Student: Which surface does this nanobody cover on the DUF6894 domain-containing protein from Bosea?

The target: MPRYRFITNNGGDHAVEIECQDDKVAREEARKAFAEAAHDALVDADDFEMTMTVEAKGKVIYRARFSFDGGDVN

The starting nanobody: QVQLVESGGGLVQPGGSLRLSCAASGSNIRFMDSGWYRQAPGKQRELVAHILWVGLAGYADSVKGRFTISRDNAKNTVYLQMNSLKPEDTAVYYCNEQRGSGSGGTPGDNGGYDSWGQGTQVTVSS

Here is the predicted structure of the unmutated complex.
């Protein structure tokens, strides 16, 4: 199966490689992981930004970004 | 101050199992990329397994199917389950946490950082 490289806003030094059947499956894995991580982060933080990119053979095939800026107001 | 404390190492027979733990303090592992590295005498430190803060995990080819990285965010702890251990797995195992620059969870901080534990010895011997 093809290998895909998953990179977060913590940088490419910590990218993971995962075998996926095709680009569609790799994108779906990224979206699922991103959504679950965003849900978990919202219970812990008022202010964060998340990014993820997926690469196939050195070429970016998918990118996502989510930012949240919450907090009490006076 | 981020501190990482590894535990769970020891002496085990070939084919045995161990579970390593890396308890973090001073950081929230939910936002960190975490990893296990190992270093045998006379060798360079090598990646064993890593888990992105979004939950995706990757493994060195030499440990695929035998080792599993996981974490418990409530306990702020990262684990390495090691099964089917071989003598070539003998090494000091280190945990690592890293955060890149520009993360929204760190007010006023544009720099990245990483932290390492002191290591735990795993010895696989008949």
């Amino acid at each position: 199966m093809p290998r895909y490289r998953f990179i977060t806003n913590n940088g490419g030094d910590h990218a993971v490689e995962i075998e996926c059947q095709d680009d569609k499956v790799a994108r779906e894995e990224a979206r699922k992981a991103f959504a679950e991580a965003a849900h978990d982060a919202l219970v812990d933080a008022d202010d964060f930004e998340m990014t993820m990119t997926v690469e196939a053979k050195g070429k970016v095939i998918y990118r996502a970004r989510f930012s949240f800026d919450g907090g009490d107001v006076n | 101050q981020v501190q990482l404390v590894e535990s769970g190492g020891g002496l085990v027979q070939p084919g045995g199992s161990l579970r390593l733990s890396c308890a973090a303090s001073g950081s929230n592992i939910r936002f960190m990329d975490s990893g296990w590295y190992r270093q045998a005498p006379g060798k360079q430190r090598e990646l064993v397994a890593h888990i992105l803060w979004v939950g995706l995990a990757g493994y060195a080819d030499s440990v695929k199917g035998r080792f599993t990285i996981s974490r418990d965010n409530a306990k702020n702890t990262v684990y390495l389950q090691m099964n089917s251990l071989k003598p070539e797995d003998t090494a000091v195992y280190y945990c690592n946490e890293q955060r890149g620059s520009g993360s929204g969870g760190t007010p006023g901080d544009n720099g990245g950082y990483d932290s390492w534990g002191q290591g735990t010895q795993v010895t696989v011997s008949s």

Tutor: It covers strands carrying target Phe6, Thr8, His14 and Val16, and a helix carrying Ala33, Ala37, Asp40 and Asp44. Numbering is sequential along each chain, not an antibody scheme. All structures and binding outcomes here are predictions, with no measurements behind them.

Student: Binder Asp33 rests against target His14, while in CDR3, Gly100 grazes target Asn10 and Ser103 has no stable contact. Does D33L/G100A/S103T favour binding or disfavour it?

Tutor: Neither, the prediction suggests, so the start remains the incumbent, our best so far. Leu33 still meets target His14. Ala100 adds contacts with target Gly12, Asp13 and His14, including a backbone hydrogen bond, without net benefit.

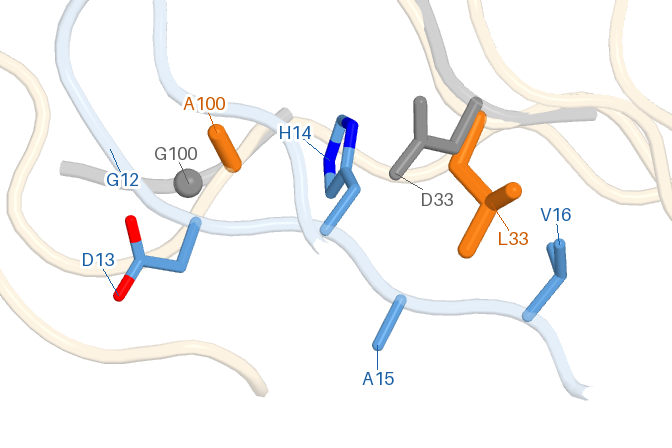
G100A and D33L near target Gly12 to Val16, with old side chains gray, new ones orange and target residues blue. Dashes in these pictures mark polar contacts in a single prediction; only those that persist from model to model count as bonds in the text.

Student: Arg30 in CDR1 forms salt bridges with target Asp40 and Asp44. What happens with R30Q?

Tutor: Predicted binding stays put. Gln30 touches both aspartates and hydrogen-bonds to the Asp40 backbone, while binder His50 gains contact with target His14. These may offset the lost charge pairing. The incumbent keeps arginine.

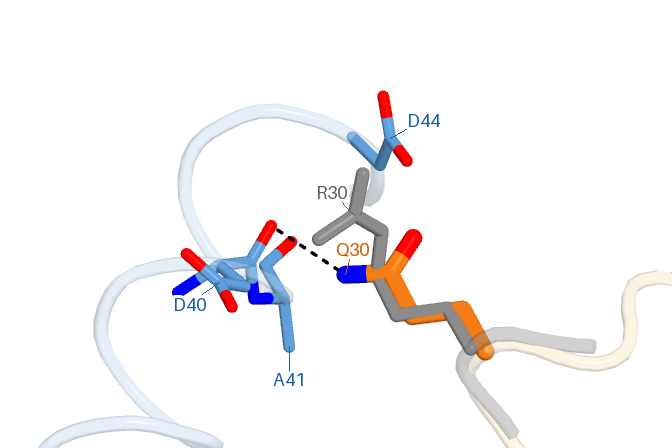
R30Q beside target Asp40, Ala41 and Asp44.

Student: In CDR2, Leu52 lies against target Phe6, His14 and Val16, and Ala57 brushes target Val16 and Ile18. Will the L52Q/A57P mutant bind worse?

Tutor: Yes, far worse in the prediction, with no reliable placement. Glutamine may suit that greasy patch poorly, or proline may distort the loop; this mutant cannot separate them.

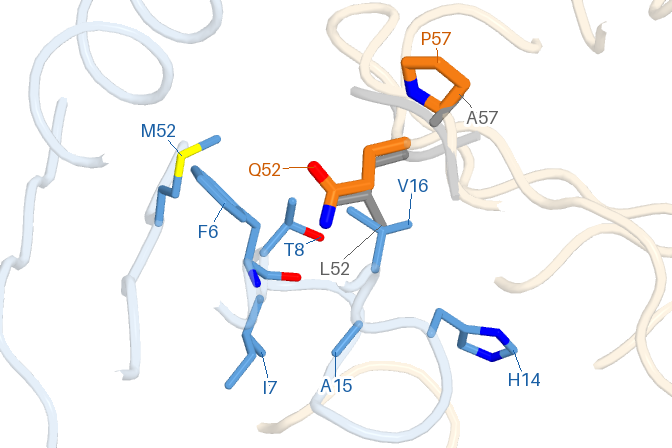
L52Q/A57P with target Phe6, His14 and Val16.

Student: Met32 in CDR1 makes no lasting target contact. Tell me if M32L compromises binding.

Tutor: It doesn't; it strengthens predicted binding, and this mutant becomes the incumbent. Leu32 has no stable contact either, but the nanobody shifts. Binder Phe31 and Trp53 reach target Phe48, and Trp53 also meets target His14, while binder His50 loses its hydrogen bond to the target Ala15 backbone. The effect is probably indirect, through how the loops sit.

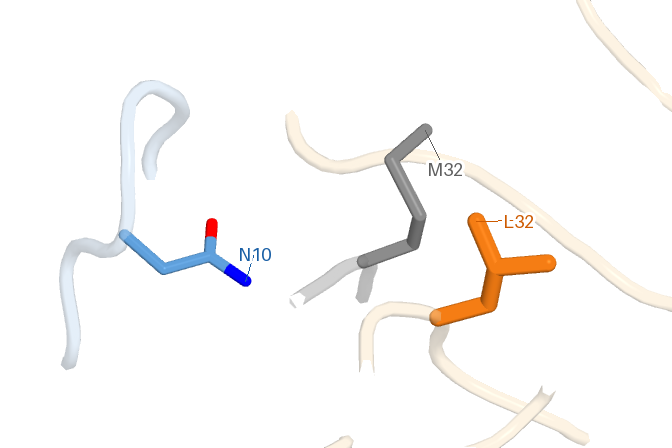
M32L with target Asn10.

Student: In CDR3, Ser101 pairs backbones with target Asp13, Gly102 skims that residue, and Pro107 leans on target Ala15. Any benefit from S101N/G102S/P107L?

Tutor: No predicted benefit, no harm, and the incumbent stands. Asn101 keeps the backbone bond, which needs no particular side chain, and Ser102 stays marginal. Leu107 loses the contact with target Ala15, which seems dispensable.

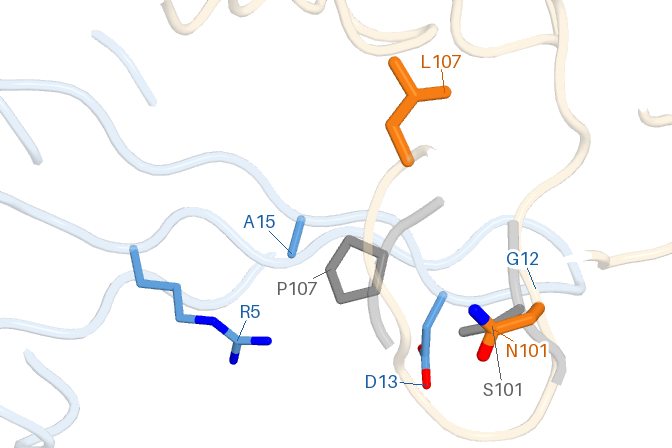
S101N and P107L with target Arg5, Asp13 and Ala15.

Student: Binder Leu52 now touches target His14, Ala15 and Val16. Does L52E favour binding or disfavour it?

Tutor: It strongly disfavours predicted binding, and no convincing complex emerges. This single edit implicates position 52 directly. Burying a carboxylate against a largely nonpolar surface probably costs too much in lost hydration.

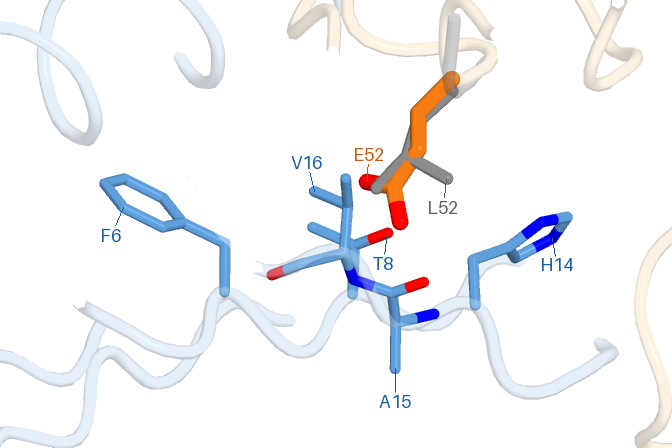
L52E near target His14, Ala15 and Val16.

Student: Binder Asp33 now hydrogen-bonds to target His14, and binder Ala57 still brushes target Val16 and Ile18. What happens with D33Q/A57H?

Tutor: Predicted binding decreases sharply, leaving the arrangement uncertain. Glutamine may spoil the hydrogen bond, or histidine may crowd CDR2. An earlier mutant tolerates leucine at 33, which casts some suspicion on His57, though that is before the shift.

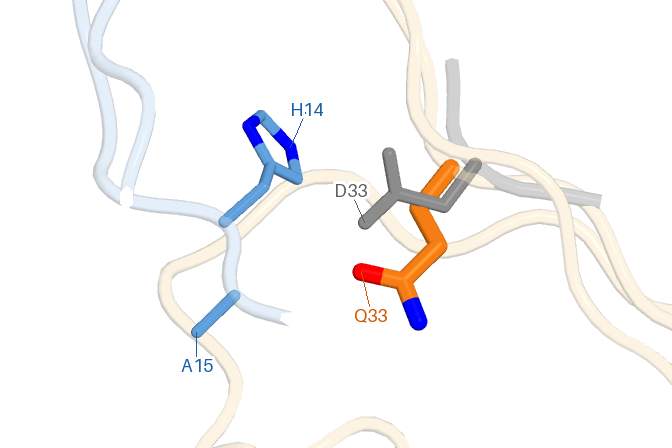
D33Q beside target His14 and Ala15.

Student: Binder Phe31 touches target Phe48 and hydrogen-bonds through its backbone to target Asn10. Binder Gly100 grazes target Gly12 to His14. Will F31L/G100D bind worse?

Tutor: No, better, by prediction, and both edits enter the incumbent. Leu31 keeps both contacts. Asp100 meets target Gly12 and hydrogen-bonds to the target Asp13 backbone, despite their like charges. Binder Gly102 and Ser103 gain backbone hydrogen bonds to target Asp13 and Arg5, respectively. Better CDR3 anchoring may explain it, but neither edit is isolated.

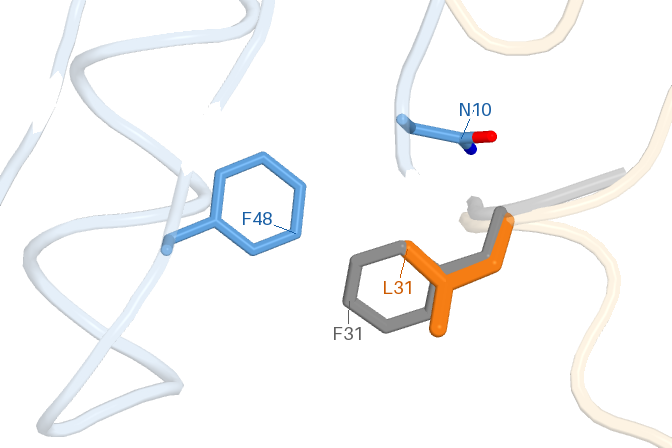
F31L with target Asn10 and Phe48.

Student: Val54 in CDR2 nestles among target Thr8, Ala33, Ala37 and Met52. Tell me if V54W compromises binding.

Tutor: Yes, predicted binding is severely compromised, with no dependable pose. Valine occupies a space between strand and helix that is probably too small for an indole ring.

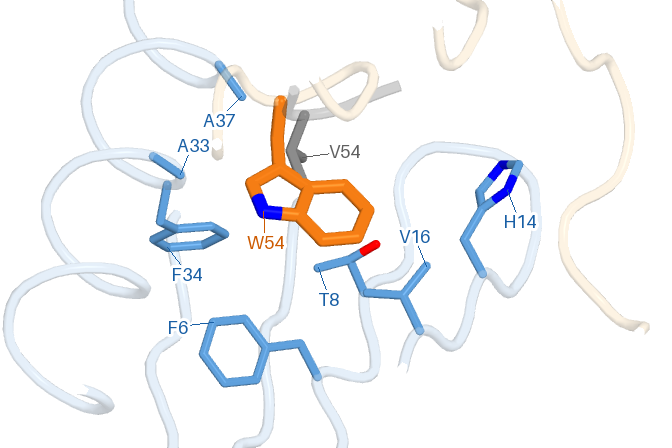
V54W among target Thr8, Ala33, Phe34 and Ala37.

Student: Leu56 in CDR2 contacts target Phe6, Ile18, Ala33 and Met52. Any benefit from L56K?

Tutor: None. It's a large predicted liability, and the nanobody has no clear placement. Those partners are all nonpolar, so lysine would probably bury its charge without compensation.

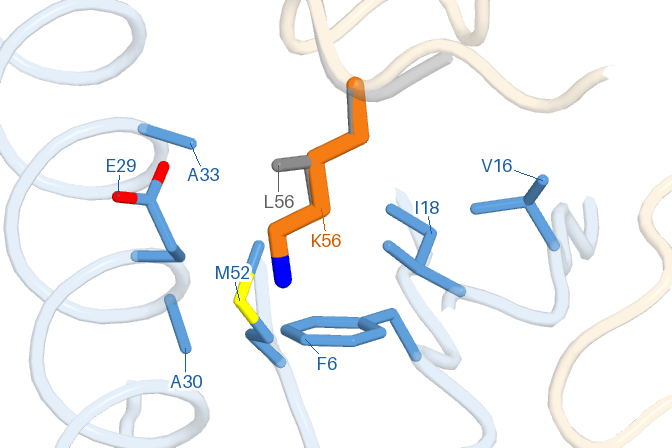
L56K with target Phe6, Ile18, Ala33 and Met52.

Student: Binder Trp53 hydrogen-bonds to target Thr8 and touches target Asn10, His14, Ala37, Phe48 and Met50. Binder Val54 sits between strand and helix, and Gly102 pairs backbones with target Asp13 and Ala15. Does W53H/V54L/G102R favour binding or disfavour it?

Tutor: It heavily disfavours modelled binding, leaving no trustworthy contacts to read. Histidine may cover too little of tryptophan's broad footprint, leucine may overfill valine's space, and arginine may disturb the backbone pairing.

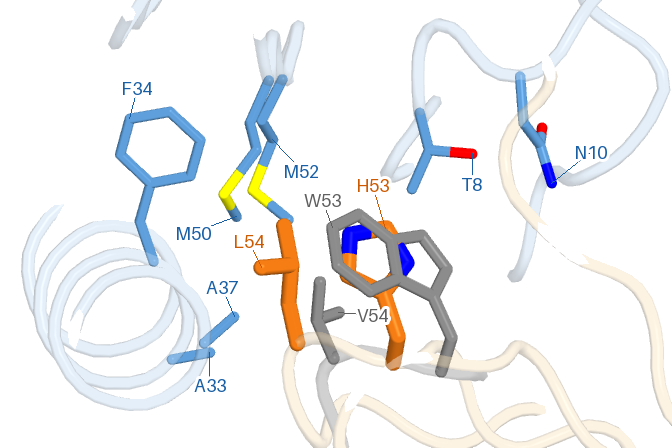
V54L and W53H near target Thr8, Asn10, Ala37 and Met50.

Student: With binder Trp53 and Val54 both against target Thr8 and Ala37, and binder Leu56 against target Phe6 and Ile18, what happens with W53H/V54E/L56F?

Tutor: Predicted binding decreases steeply, without a credible pose. A smaller ring, a new charge and a bulkier side chain arrive together in a mostly hydrophobic patch, and any could be responsible.

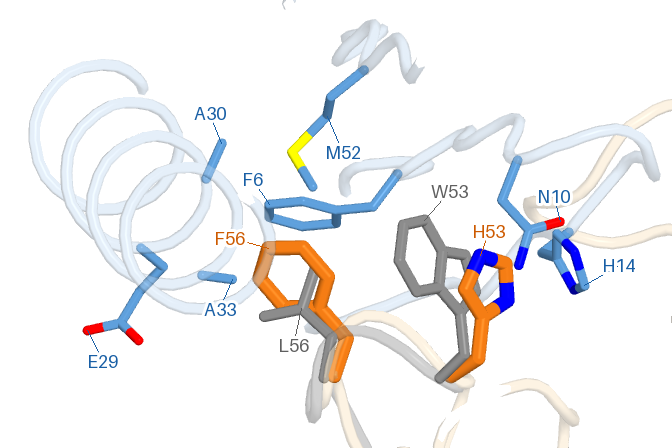
L56F and W53H with target Phe6, Asn10, His14 and Ala33.

Student: In CDR2, Gly55 has no regular partner and Gly58 skims target Val16 and Glu17. Binder Gly102 still pairs with target Asp13 and Ala15. Will G55K/G58L/G102E bind worse?

Tutor: No, it's predicted to bind better, and becomes the incumbent. Leu58 settles against target Val16, Lys55 just reaches target Glu36 and Asp40, and Glu102 loses steady contact. Framework Asp61 loses its salt bridge to target Arg3, but also its like-charge proximity to target Glu19, as does binder Lys64 with Arg3. Added nonpolar burial and lysine near an acidic helix may both help.

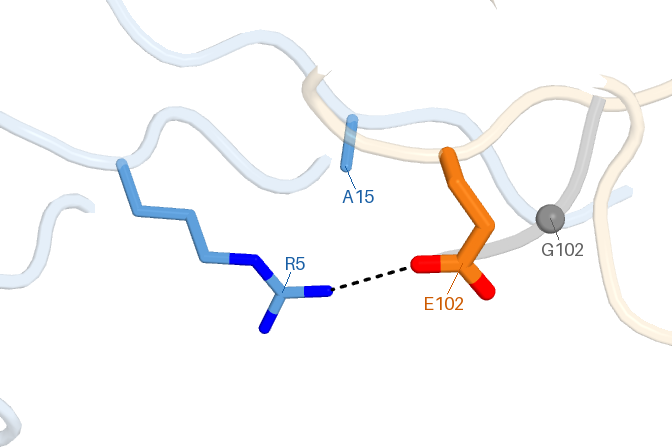
G102E with target Arg5 and Ala15.

Student: Binder Leu31 contacts target Asn10 and Phe48, binder Asp100 touches target Asp13, and Glu102 in the same loop is free. Tell me if L31F/D100G/E102G compromises binding.

Tutor: No, predicted binding is intact, though the incumbent stays. Phe31 keeps the same partners, Gly100 makes only slight contact, and Gly102 again pairs with target Asp13. Binder Ser103 gains target Ile7, while binder Val54 loses target Met52. Since these reversions are neutral together, Lys55, Leu58 or both probably account for the preceding gain.

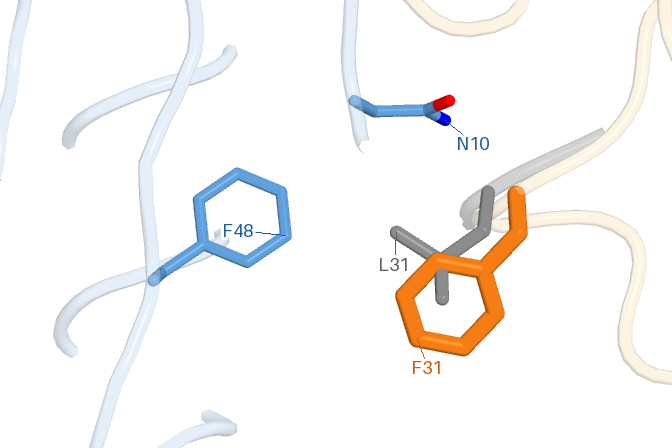
L31F beside target Asn10 and Phe48.

Student: The incumbent's Val54 contacts target Thr8, Ala33, Ala37 and Met52, and its Lys55 brushes target Glu36 and Asp40. Any benefit from V54S/K55I?

Tutor: None. It's a serious liability in the prediction, with the pose unresolved. Small, polar serine probably leaves valine's niche underfilled, although replacing lysine could contribute.

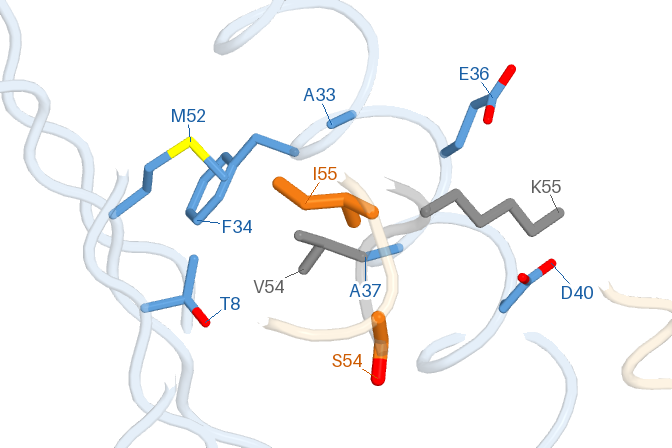
V54S/K55I with target Thr8, Glu36, Ala37 and Asp40.

Student: Binder Leu52 rests on target Ala15 and Val16, and binder Asp100 on target Asp13. Does L52I/D100N favour binding or disfavour it?

Tutor: It greatly disfavours predicted binding, conservative as it looks, and there are no reliable contacts to explain why. Position 100 accepts glycine and alanine in other mutants, so I suspect isoleucine's branching near the backbone.

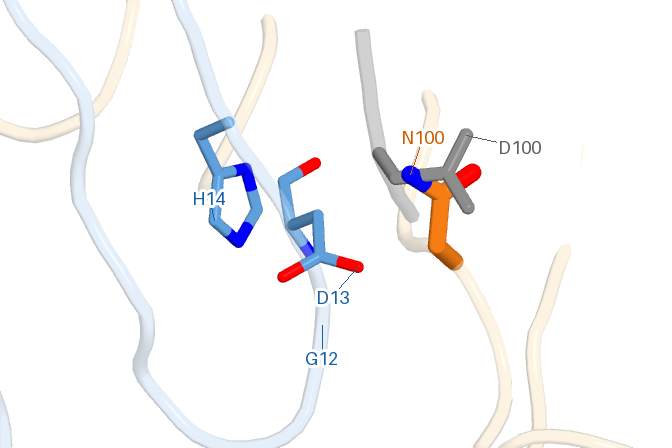
D100N near target Gly12, Asp13 and His14.

Student: Binder Leu31 meets target Asn10 and Phe48, binder Lys55 grazes the acidic helix, and binder Leu56 touches target Phe6, Ile18 and Ala33. What happens with L31F/K55F/L56V?

Tutor: Predicted binding drops greatly, with no settled complex. Phe31 is tolerated elsewhere, so likelier causes are valine's shorter reach or an aromatic ring beside the target's acids.

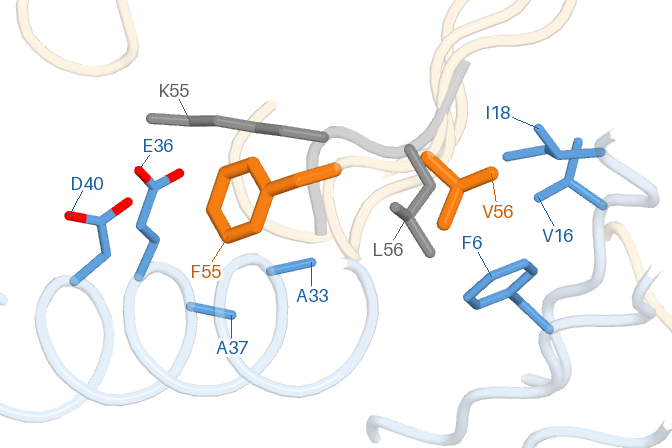
L56V and K55F with target Phe6, Ile18, Glu36 and Asp40.

Student: Which design is best overall?

Tutor: The incumbent, carrying F31L/M32L/G55K/G58L/G100D/G102E. It has a confidently modelled interface and is predicted to bind far better than the start.

Its sequence: QVQLVESGGGLVQPGGSLRLSCAASGSNIRLLDSGWYRQAPGKQRELVAHILWVKLALYADSVKGRFTISRDNAKNTVYLQMNSLKPEDTAVYYCNEQRDSESGGTPGDNGGYDSWGQGTQVTVSS

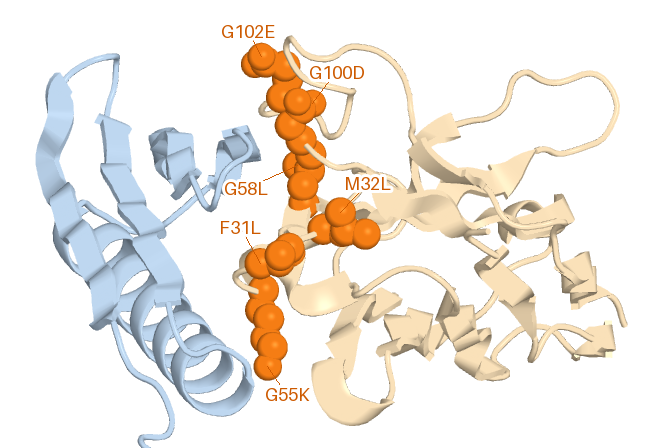
The final complex, target pale blue and binder pale orange, with side chains that differ from the start as orange spheres.

Student: So what does this target want from a binder?

Tutor: The predictions favour a closely fitted hydrophobic CDR2: Leu52 on target Ala15 and Val16, broad Trp53 spanning target Thr8, Phe48 and Met50, compact Val54 against the helix alanines, and Leu56 on target Phe6 and Ile18. They also favour binder Leu32, apparently indirectly, and Lys55 with Leu58. Around that core, binder Asp33 hydrogen-bonds to target His14, and CDR3 pairs backbones with target Asp13 while tolerating varied side chains.

They argue against burying charge at binder positions 52 or 56, or putting a large ring at 54. Every mutant altering 52, 53, 54, 56 or 57 is predicted to bind far worse, although 53 and 57 never change alone.